Designing a minibinder for an Actinomycetes MaoC-like domain-containing protein

The binder covers a surface of the MaoC-like domain-containing protein where largely nonpolar helical side chains lie beside the exposed edge of a beta strand, with acidic loops on either side. The starting design, a 64-residue minibinder, rests its first strand and first helix on the target's helices and pairs its third strand with that edge.

Target sequence: MTTSPRSQAASAPPPGPVVLDVTPDLVARWADVVDDHNPLHLDPQFAAGTPFGAPIAHGSLVFALACDAAQAAGAGDGTLAVRFTAPVPVGSRLVVGTGPDGAPDVRCGADQPVRVTLTRRSTS

Starting binder sequence: MIIFTFHIKIILKDGGSIYIPIEARNFLEGRRKLRKYIRKNKLDVKSIIFLSADIEERPKNALQ

The two are predicted to dock like this:
């Protein structure tokens, strides 16, 4: 019996979904990166007095993850639109994958806190 | 090479809004350019919203 060299069928270069734990330390480091130290993201006592009740991640963090995911999935020329529909609490686990149309799919448990659409530019 | 054009809304403390496109190779470069724009124009910013990003795949342009 011969060894079976297997050629993998060509498929999307990126691997499966990326899992990110949105820890307080990650959010604190992100605050430094984007120069946004709003206590809504950093201070549990401050956040408890808001409708969110607890600290939430920066929208810019989630936006950047969506951009990175689109780039990793090999998005060509087009427009990535990002709509925030729910907050991402600090302490959550995000799962960032690619939906059937190639747009990033950002999930937090059963929720989809960011709706991402990708409109491709067609040249033909 | 991937070039993003980030479409950003800046909300000012006086209630006004500025919409600005920023080209960059990645989000962090774009954010740094935005900081420079805010400082140069002495904007009193209440909040910043990243609305969308155009993605353009360019060949190795200028250098072929």

All structures and binding effects described here are computed, and none has been measured in a laboratory. Each trial alters the best design so far, and its swaps are carried forward only if predicted binding improves.

1. What does F6M, in the binder's first strand, do? Prediction: The variant is expected to be a much weaker binder. Phe6 lies against the target's Phe63, and with methionine there the binder has no reliable placement. Methionine is also nonpolar, so the flat, rigid ring probably supplies a fit that a flexible chain cannot.

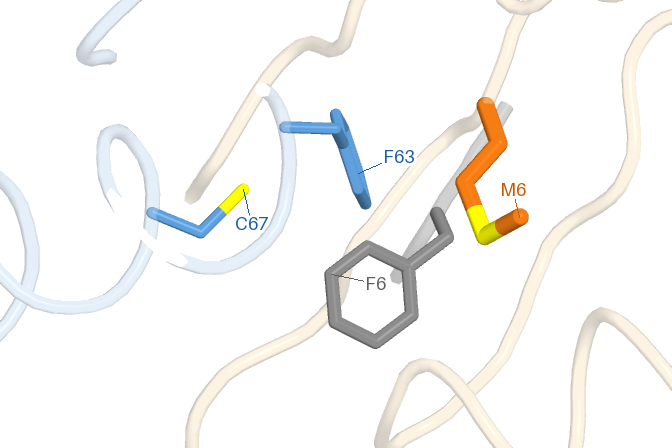
The F6M swap beside target Phe63 and Cys67, with the old side chain gray, the new one orange and the target's residues blue. In every panel, a dashed line is a polar contact in that particular model; a bond that most other predictions lack is treated as absent in the text.

2. How does A53W/I55V/E57R, along the third strand, fare? Prediction: It is expected to reduce affinity greatly. Binder Ala53, Ile55 and Glu57 use their backbones to hydrogen-bond with target Leu80, Gly78 and Asp77, respectively. The variant's position on the target is uncertain. A bulky tryptophan may crowd the paired strands, but no single swap can be blamed.

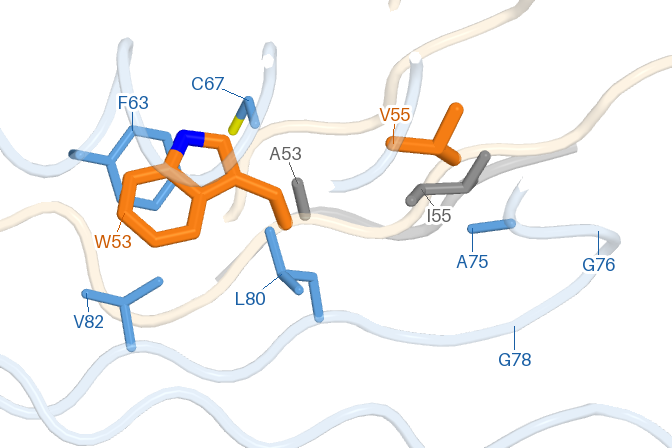
I55V and A53W, laid onto the earlier design's pose, near target Phe63, Cys67, Gly78 and Leu80.

3. What follows from S52W, in the same strand? Prediction: A weaker binder is expected. Ser52 only grazes target Phe63 and Leu80, whereas tryptophan rests against Thr79 and Ala81. The added contact does not explain the loss, though so large a ring may be awkward to accommodate here.

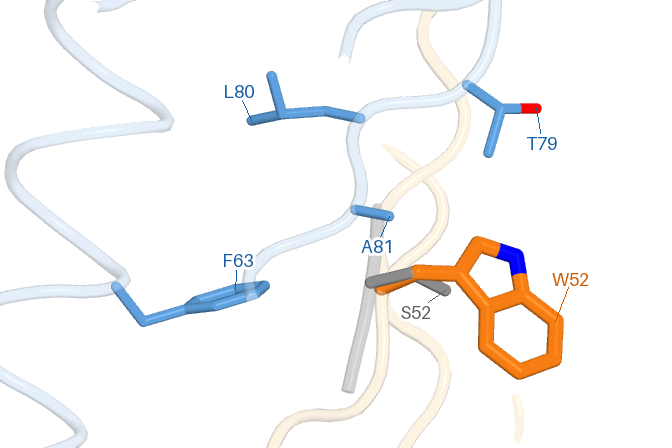
S52W with target Phe63, Thr79, Leu80 and Ala81.

4. How does the third-strand swap D54T affect binding? Prediction: It is expected to reduce affinity. Asp54 hydrogen-bonds to target Thr79, while threonine merely brushes Gly78 and Thr79. Threonine is polar too, but its hydroxyl seems to lack the reach or geometry of the carboxylate.

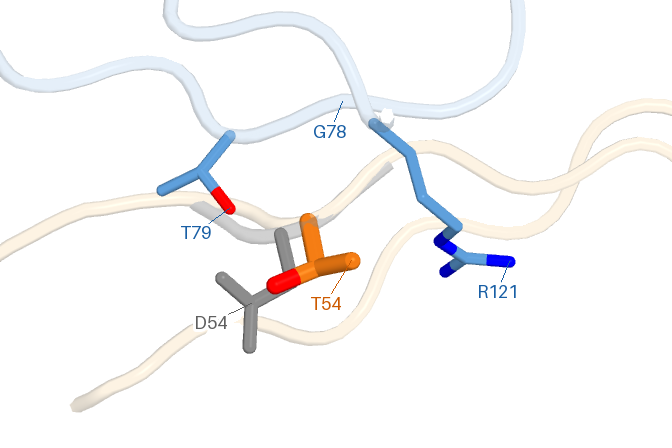
D54T with target Gly78, Thr79 and Arg121.

5. What happens with F4L, in the first strand? Prediction: This design is expected to be a far weaker binder. Phe4 sits against Cys67 and Gln71 on a target helix, and the leucine version finds no convincing bound arrangement. A smaller, branched side chain probably covers this patch less well than a broad ring.

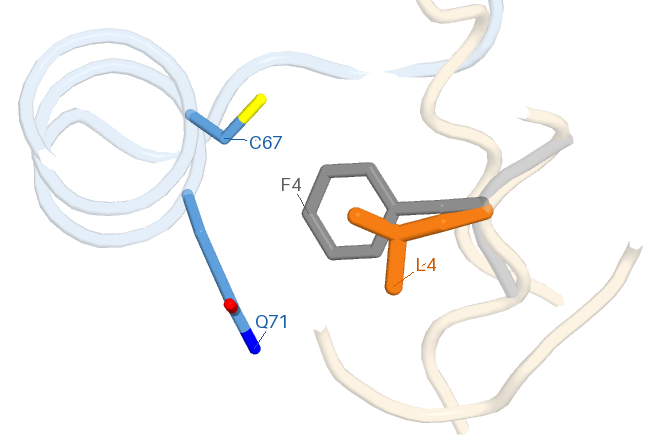
F4L, superimposed on the earlier design's pose, with target Cys67 and Gln71.

6. What comes of L28F/S52A, in the first helix and third strand? Prediction: The pair is expected to reduce affinity sharply. Binder Leu28 leans on target Trp30, and Ser52 makes only glancing contact. The altered complex is too uncertain to interpret. Phenylalanine might crowd Trp30, but its effect cannot be separated from the loss of the serine hydroxyl.

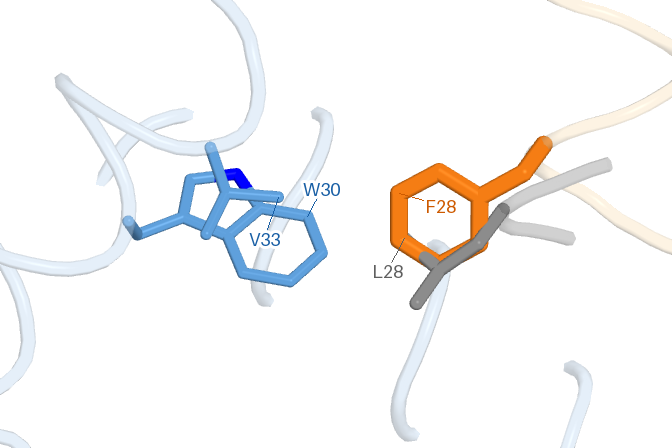
L28F with target Trp30 and Val33.

7. How does F6H, in the first strand, compare? Prediction: A much weaker binder is expected. The modelled complex, in which Phe6 meets target Phe63, becomes unreliable. Histidine keeps a ring but is smaller and more polar. Together with the methionine result, this suggests that position 6 needs both aromatic shape and nonpolar character.

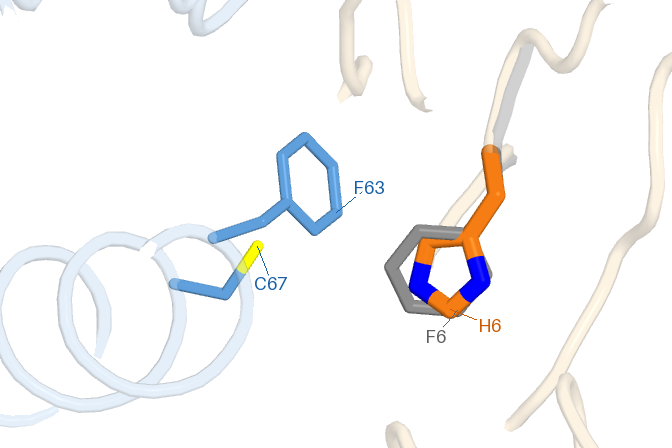
F6H, laid onto the earlier design's pose, with target Phe63 and Cys67.

8. What is the effect of I2K/D54K/E57M, across the first and third strands? Prediction: These swaps are expected to reduce affinity severely. Beforehand, binder Ile2 touches target Gln71, Asp54 bonds to Thr79, and the Glu57 backbone bonds to Asp77. Afterwards, no dependable binding mode emerges. Extra positive charge might seem suited to acidic loops, but any such benefit appears outweighed by poorer local fit.

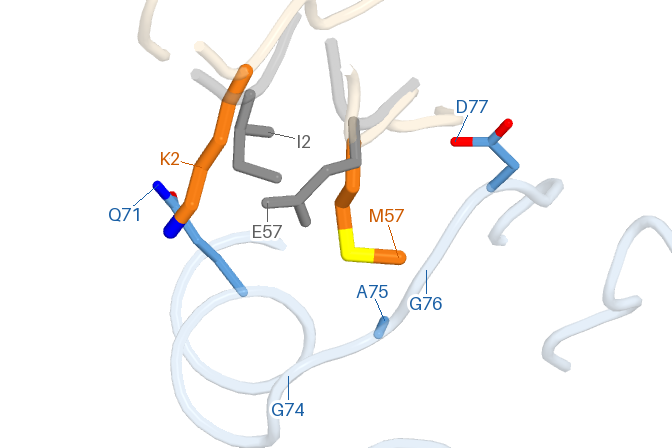
E57M and I2K, overlaid on the earlier design's pose, near target Gln71, Gly76 and Asp77.

9. What about I2L/E57M, in the same two strands? Prediction: The result is expected to be a far weaker binder. It cannot be placed with confidence, so the fate of the contacts with target Gln71 and Asp77 is unknown. Leucine favors strands less than isoleucine does, and methionine removes a charge, but the contacts do not explain so large an effect.

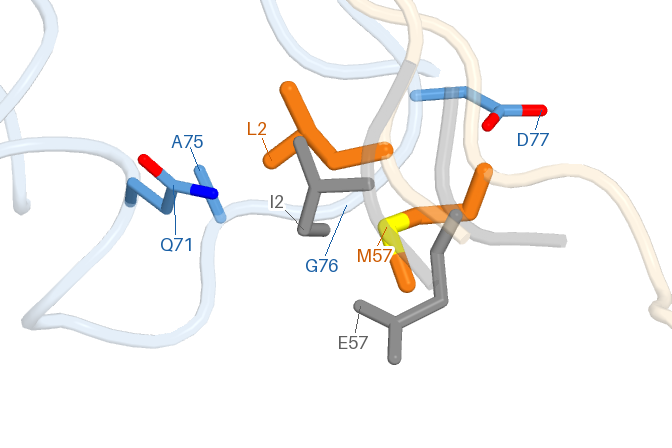
E57M and I2L with target Gln71, Ala75, Gly76 and Asp77.

10. Where does D54L, in the third strand, lead? Prediction: It is expected to reduce affinity greatly. Leucine resembles aspartate in shape, but its side chain cannot hydrogen-bond to target Thr79, and the variant lacks a well-defined bound position. As with threonine, losing the carboxylate is a plausible cause.

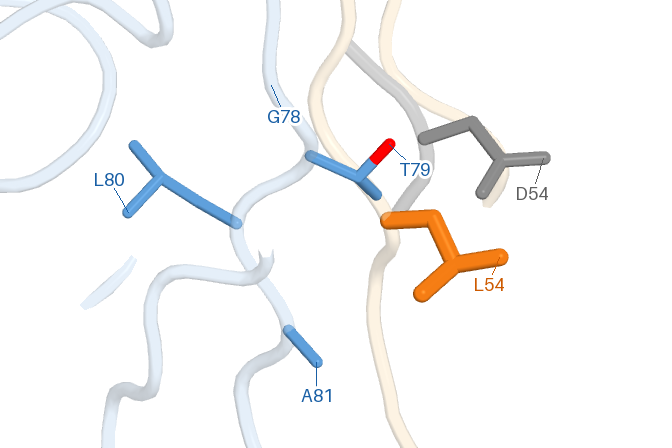
D54L with target Gly78, Thr79, Leu80 and Ala81.

11. How does the design respond to F27S/R31E, in the first helix? Prediction: It is expected to be a much weaker binder. Binder Phe27 nestles among target Trp30, Phe63 and Ala64, while Arg31 lies on Val34 and bonds to its backbone. The variant yields no trustworthy complex. Serine may leave a nonpolar hollow unfilled, and glutamate may be repelled by nearby target aspartates, but the trial does not distinguish these explanations.

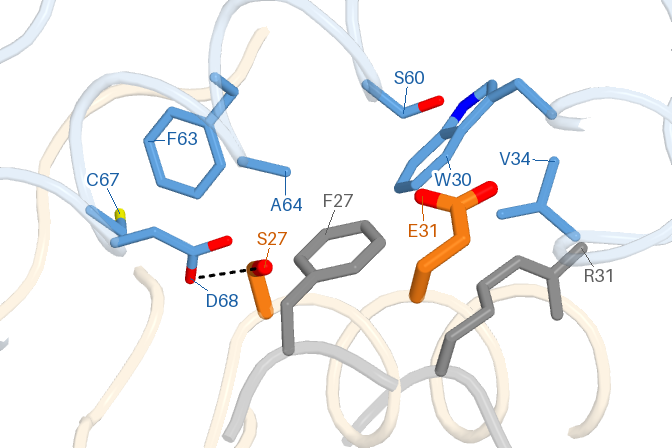
F27S and R31E near target Trp30, Val34, Phe63 and Ala64.

12. What results from R31V/F50Y/E56Y, in the first helix and third strand? Prediction: The combination is expected to enhance affinity, and it becomes the best design so far. Val31 keeps the contact with target Val34 but gives up arginine's hydrogen bond. Tyr50 covers target Ser60 and Phe63 as phenylalanine does. Tyr56 lies against target Arg121, whereas Glu56 only skims Asp77. Elsewhere, binder Phe6 gains contact with Cys67, binder Arg35 bonds to the Asp32 backbone, and the binder's Ile55 backbone bonds to Arg121. A broader fit may underlie the gain, which belongs to the swaps jointly.

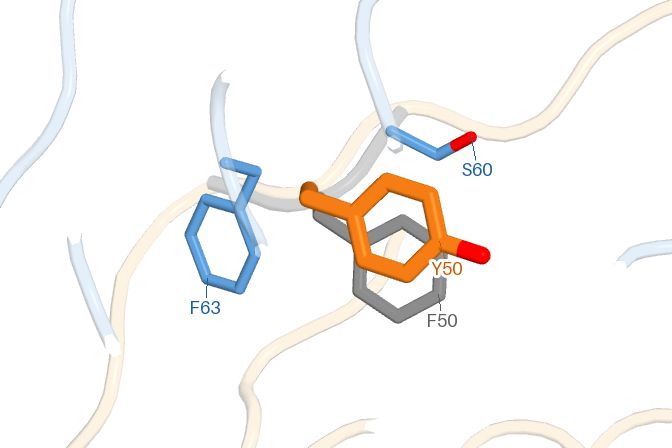
F50Y with target Ser60 and Phe63.

13. What does A53I/Y56I do in the third strand? Prediction: It is expected to reduce affinity steeply. Ile53 retains the backbone bond to target Leu80 and adds packing against Phe63, Cys67 and Leu80, and binder Ile55 also reaches Leu80. Ile56, however, loses Arg121 and finds no lasting partner. Either that loss or crowding at position 53 could be responsible, so extra nonpolar contact is no guarantee of improvement.

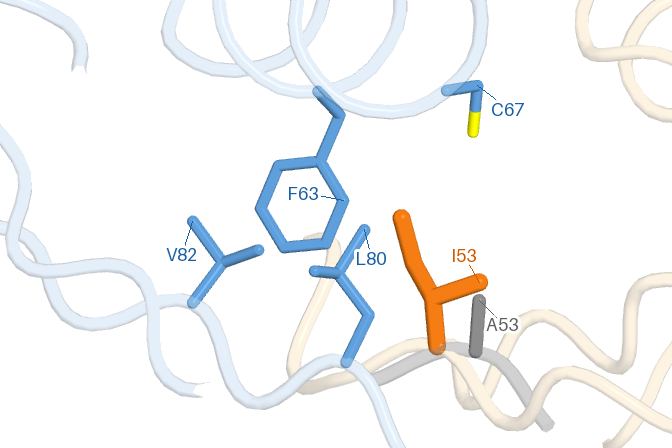
A53I with target Phe63, Cys67, Leu80 and Val82.

14. How does K46F, at the start of the third strand, fare? Prediction: The variant is expected to be a stronger binder, and the swap is kept. Lys46 has no steady partner, whereas phenylalanine settles against Asn38 and Pro39 in a target loop. Binder Ser47 and the Ile48 backbone now hydrogen-bond to target Asp36, and binder Val31 reaches Val33. In exchange, binder Phe6 and Leu28 lose contact with Cys67 and Trp30, respectively. Aromatic rings pack well against proline, and this one probably anchors the end of the strand.

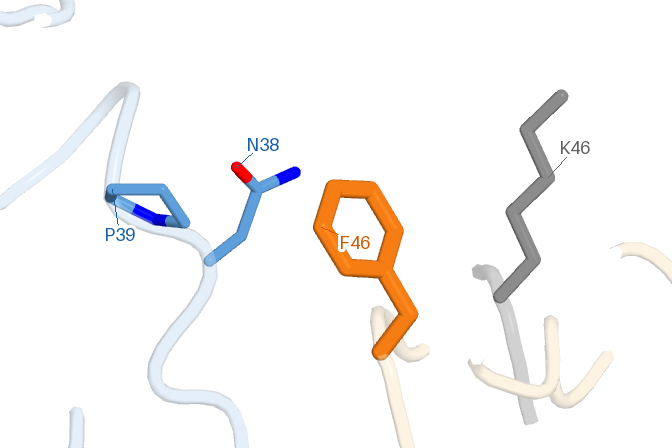
K46F with target Asn38 and Pro39.

15. What happens with V45P/S52N, in a loop and the third strand that follows it? Prediction: These swaps are expected to enhance affinity, and both join the best design so far. Pro45, like valine, hardly meets target Asp35. Asn52 turns serine's light touch into packing against target Thr79 and Ala81. Binder Glu57 also comes near target Asp77, a potentially repulsive pairing. Proline may stiffen the loop, or asparagine may fit more comfortably than tryptophan does against the same residues, but neither swap is tested alone.

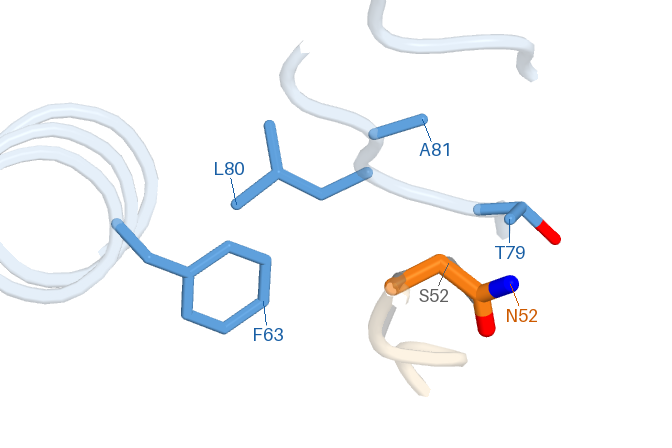
S52N with target Phe63, Thr79, Leu80 and Ala81.

16. What is the effect of L51F, midway along the third strand? Prediction: A weaker binder is expected. Leu51 scarcely reaches target Phe63, and phenylalanine makes only faint contact with Phe63, Ala81 and Val82. Meanwhile, binder Phe46 loses a backbone bond with Asn38, and binder Ala53 and Glu57 lose their packing against Phe63 and Gly76, respectively. The ring may shift the whole strand while gaining little itself.

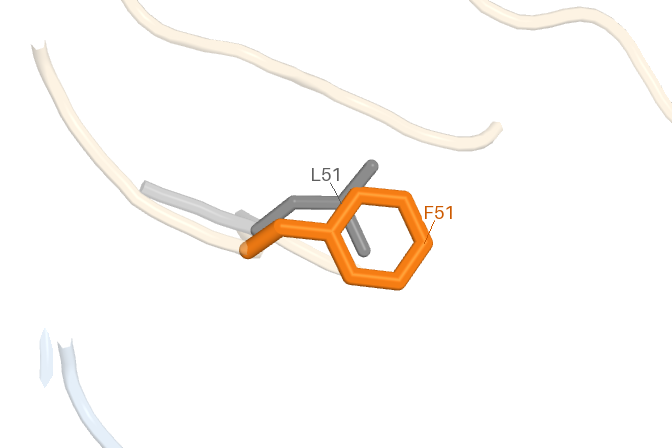
L51F, with no target residue close enough to be drawn.

17. How does S47Y, early in the third strand, affect binding? Prediction: It is expected to reduce affinity. Ser47 hydrogen-bonds to target Asp36, which tyrosine only brushes. Binder Phe46 loses both its backbone bond and its packing with Asn38, and binder Val31 leaves Val33, although binder Leu28 regains Trp30. Tyrosine probably holds its hydroxyl too far out to substitute for serine's.

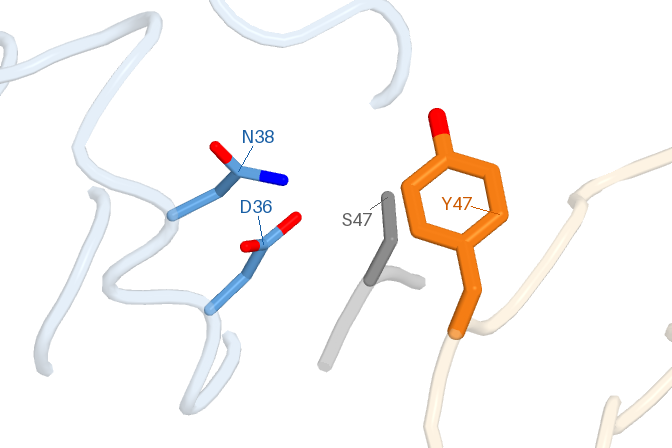
S47Y with target Asp36 and Asn38.

The best design overall comes from trial 15 and carries R31V/V45P/K46F/F50Y/S52N/E56Y. It is expected to be a much stronger binder than the starting design, and its interface is predicted with confidence.

Final binder sequence: MIIFTFHIKIILKDGGSIYIPIEARNFLEGVRKLRKYIRKNKLDPFSIIYLNADIYERPKNALQ

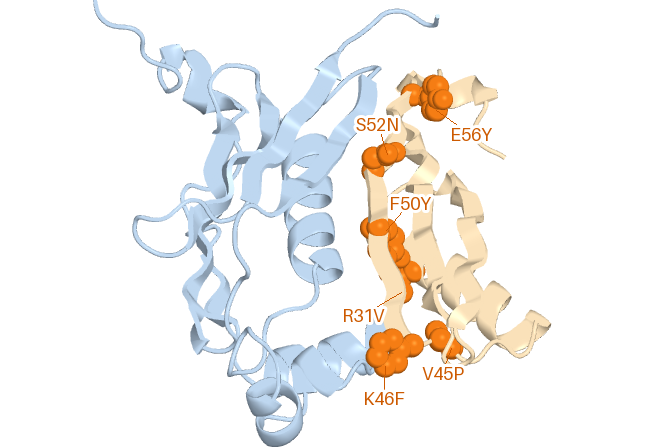
The whole final complex, with the target pale blue, the binder pale orange and the side chains that differ from the start as orange spheres.

Against this target, the predictions favor an aromatic face over the helices. Binder Phe4, Phe6, Phe27 and Tyr50 cover the patch around target Trp30, Phe63 and Cys67, flanked by the nonpolar binder residues Ile2 and Val31. They also favor a third strand secured by its backbone, with positions 53 and 55 paired to target Leu80 and Gly78, and positions 46 and 48 bonded to target Asn38 and Asp36.

Along that strand, the preferred side chains are a ring at 46 for target Pro39, a small hydroxyl at 47 for Asp36, and aspartate at 54 for Thr79. Support for binder Ile2, Phe27, Val31, Pro45, Tyr50, Asn52, Ala53 and Tyr56 comes only from combined swaps, and Tyr56 is not among the final design's steady contacts. The predictions argue against smaller or more polar side chains at 4 and 6, removal of the carboxylate at 54, and bulky rings at 47, 51 and 52, and they hint that position 53 is best left small.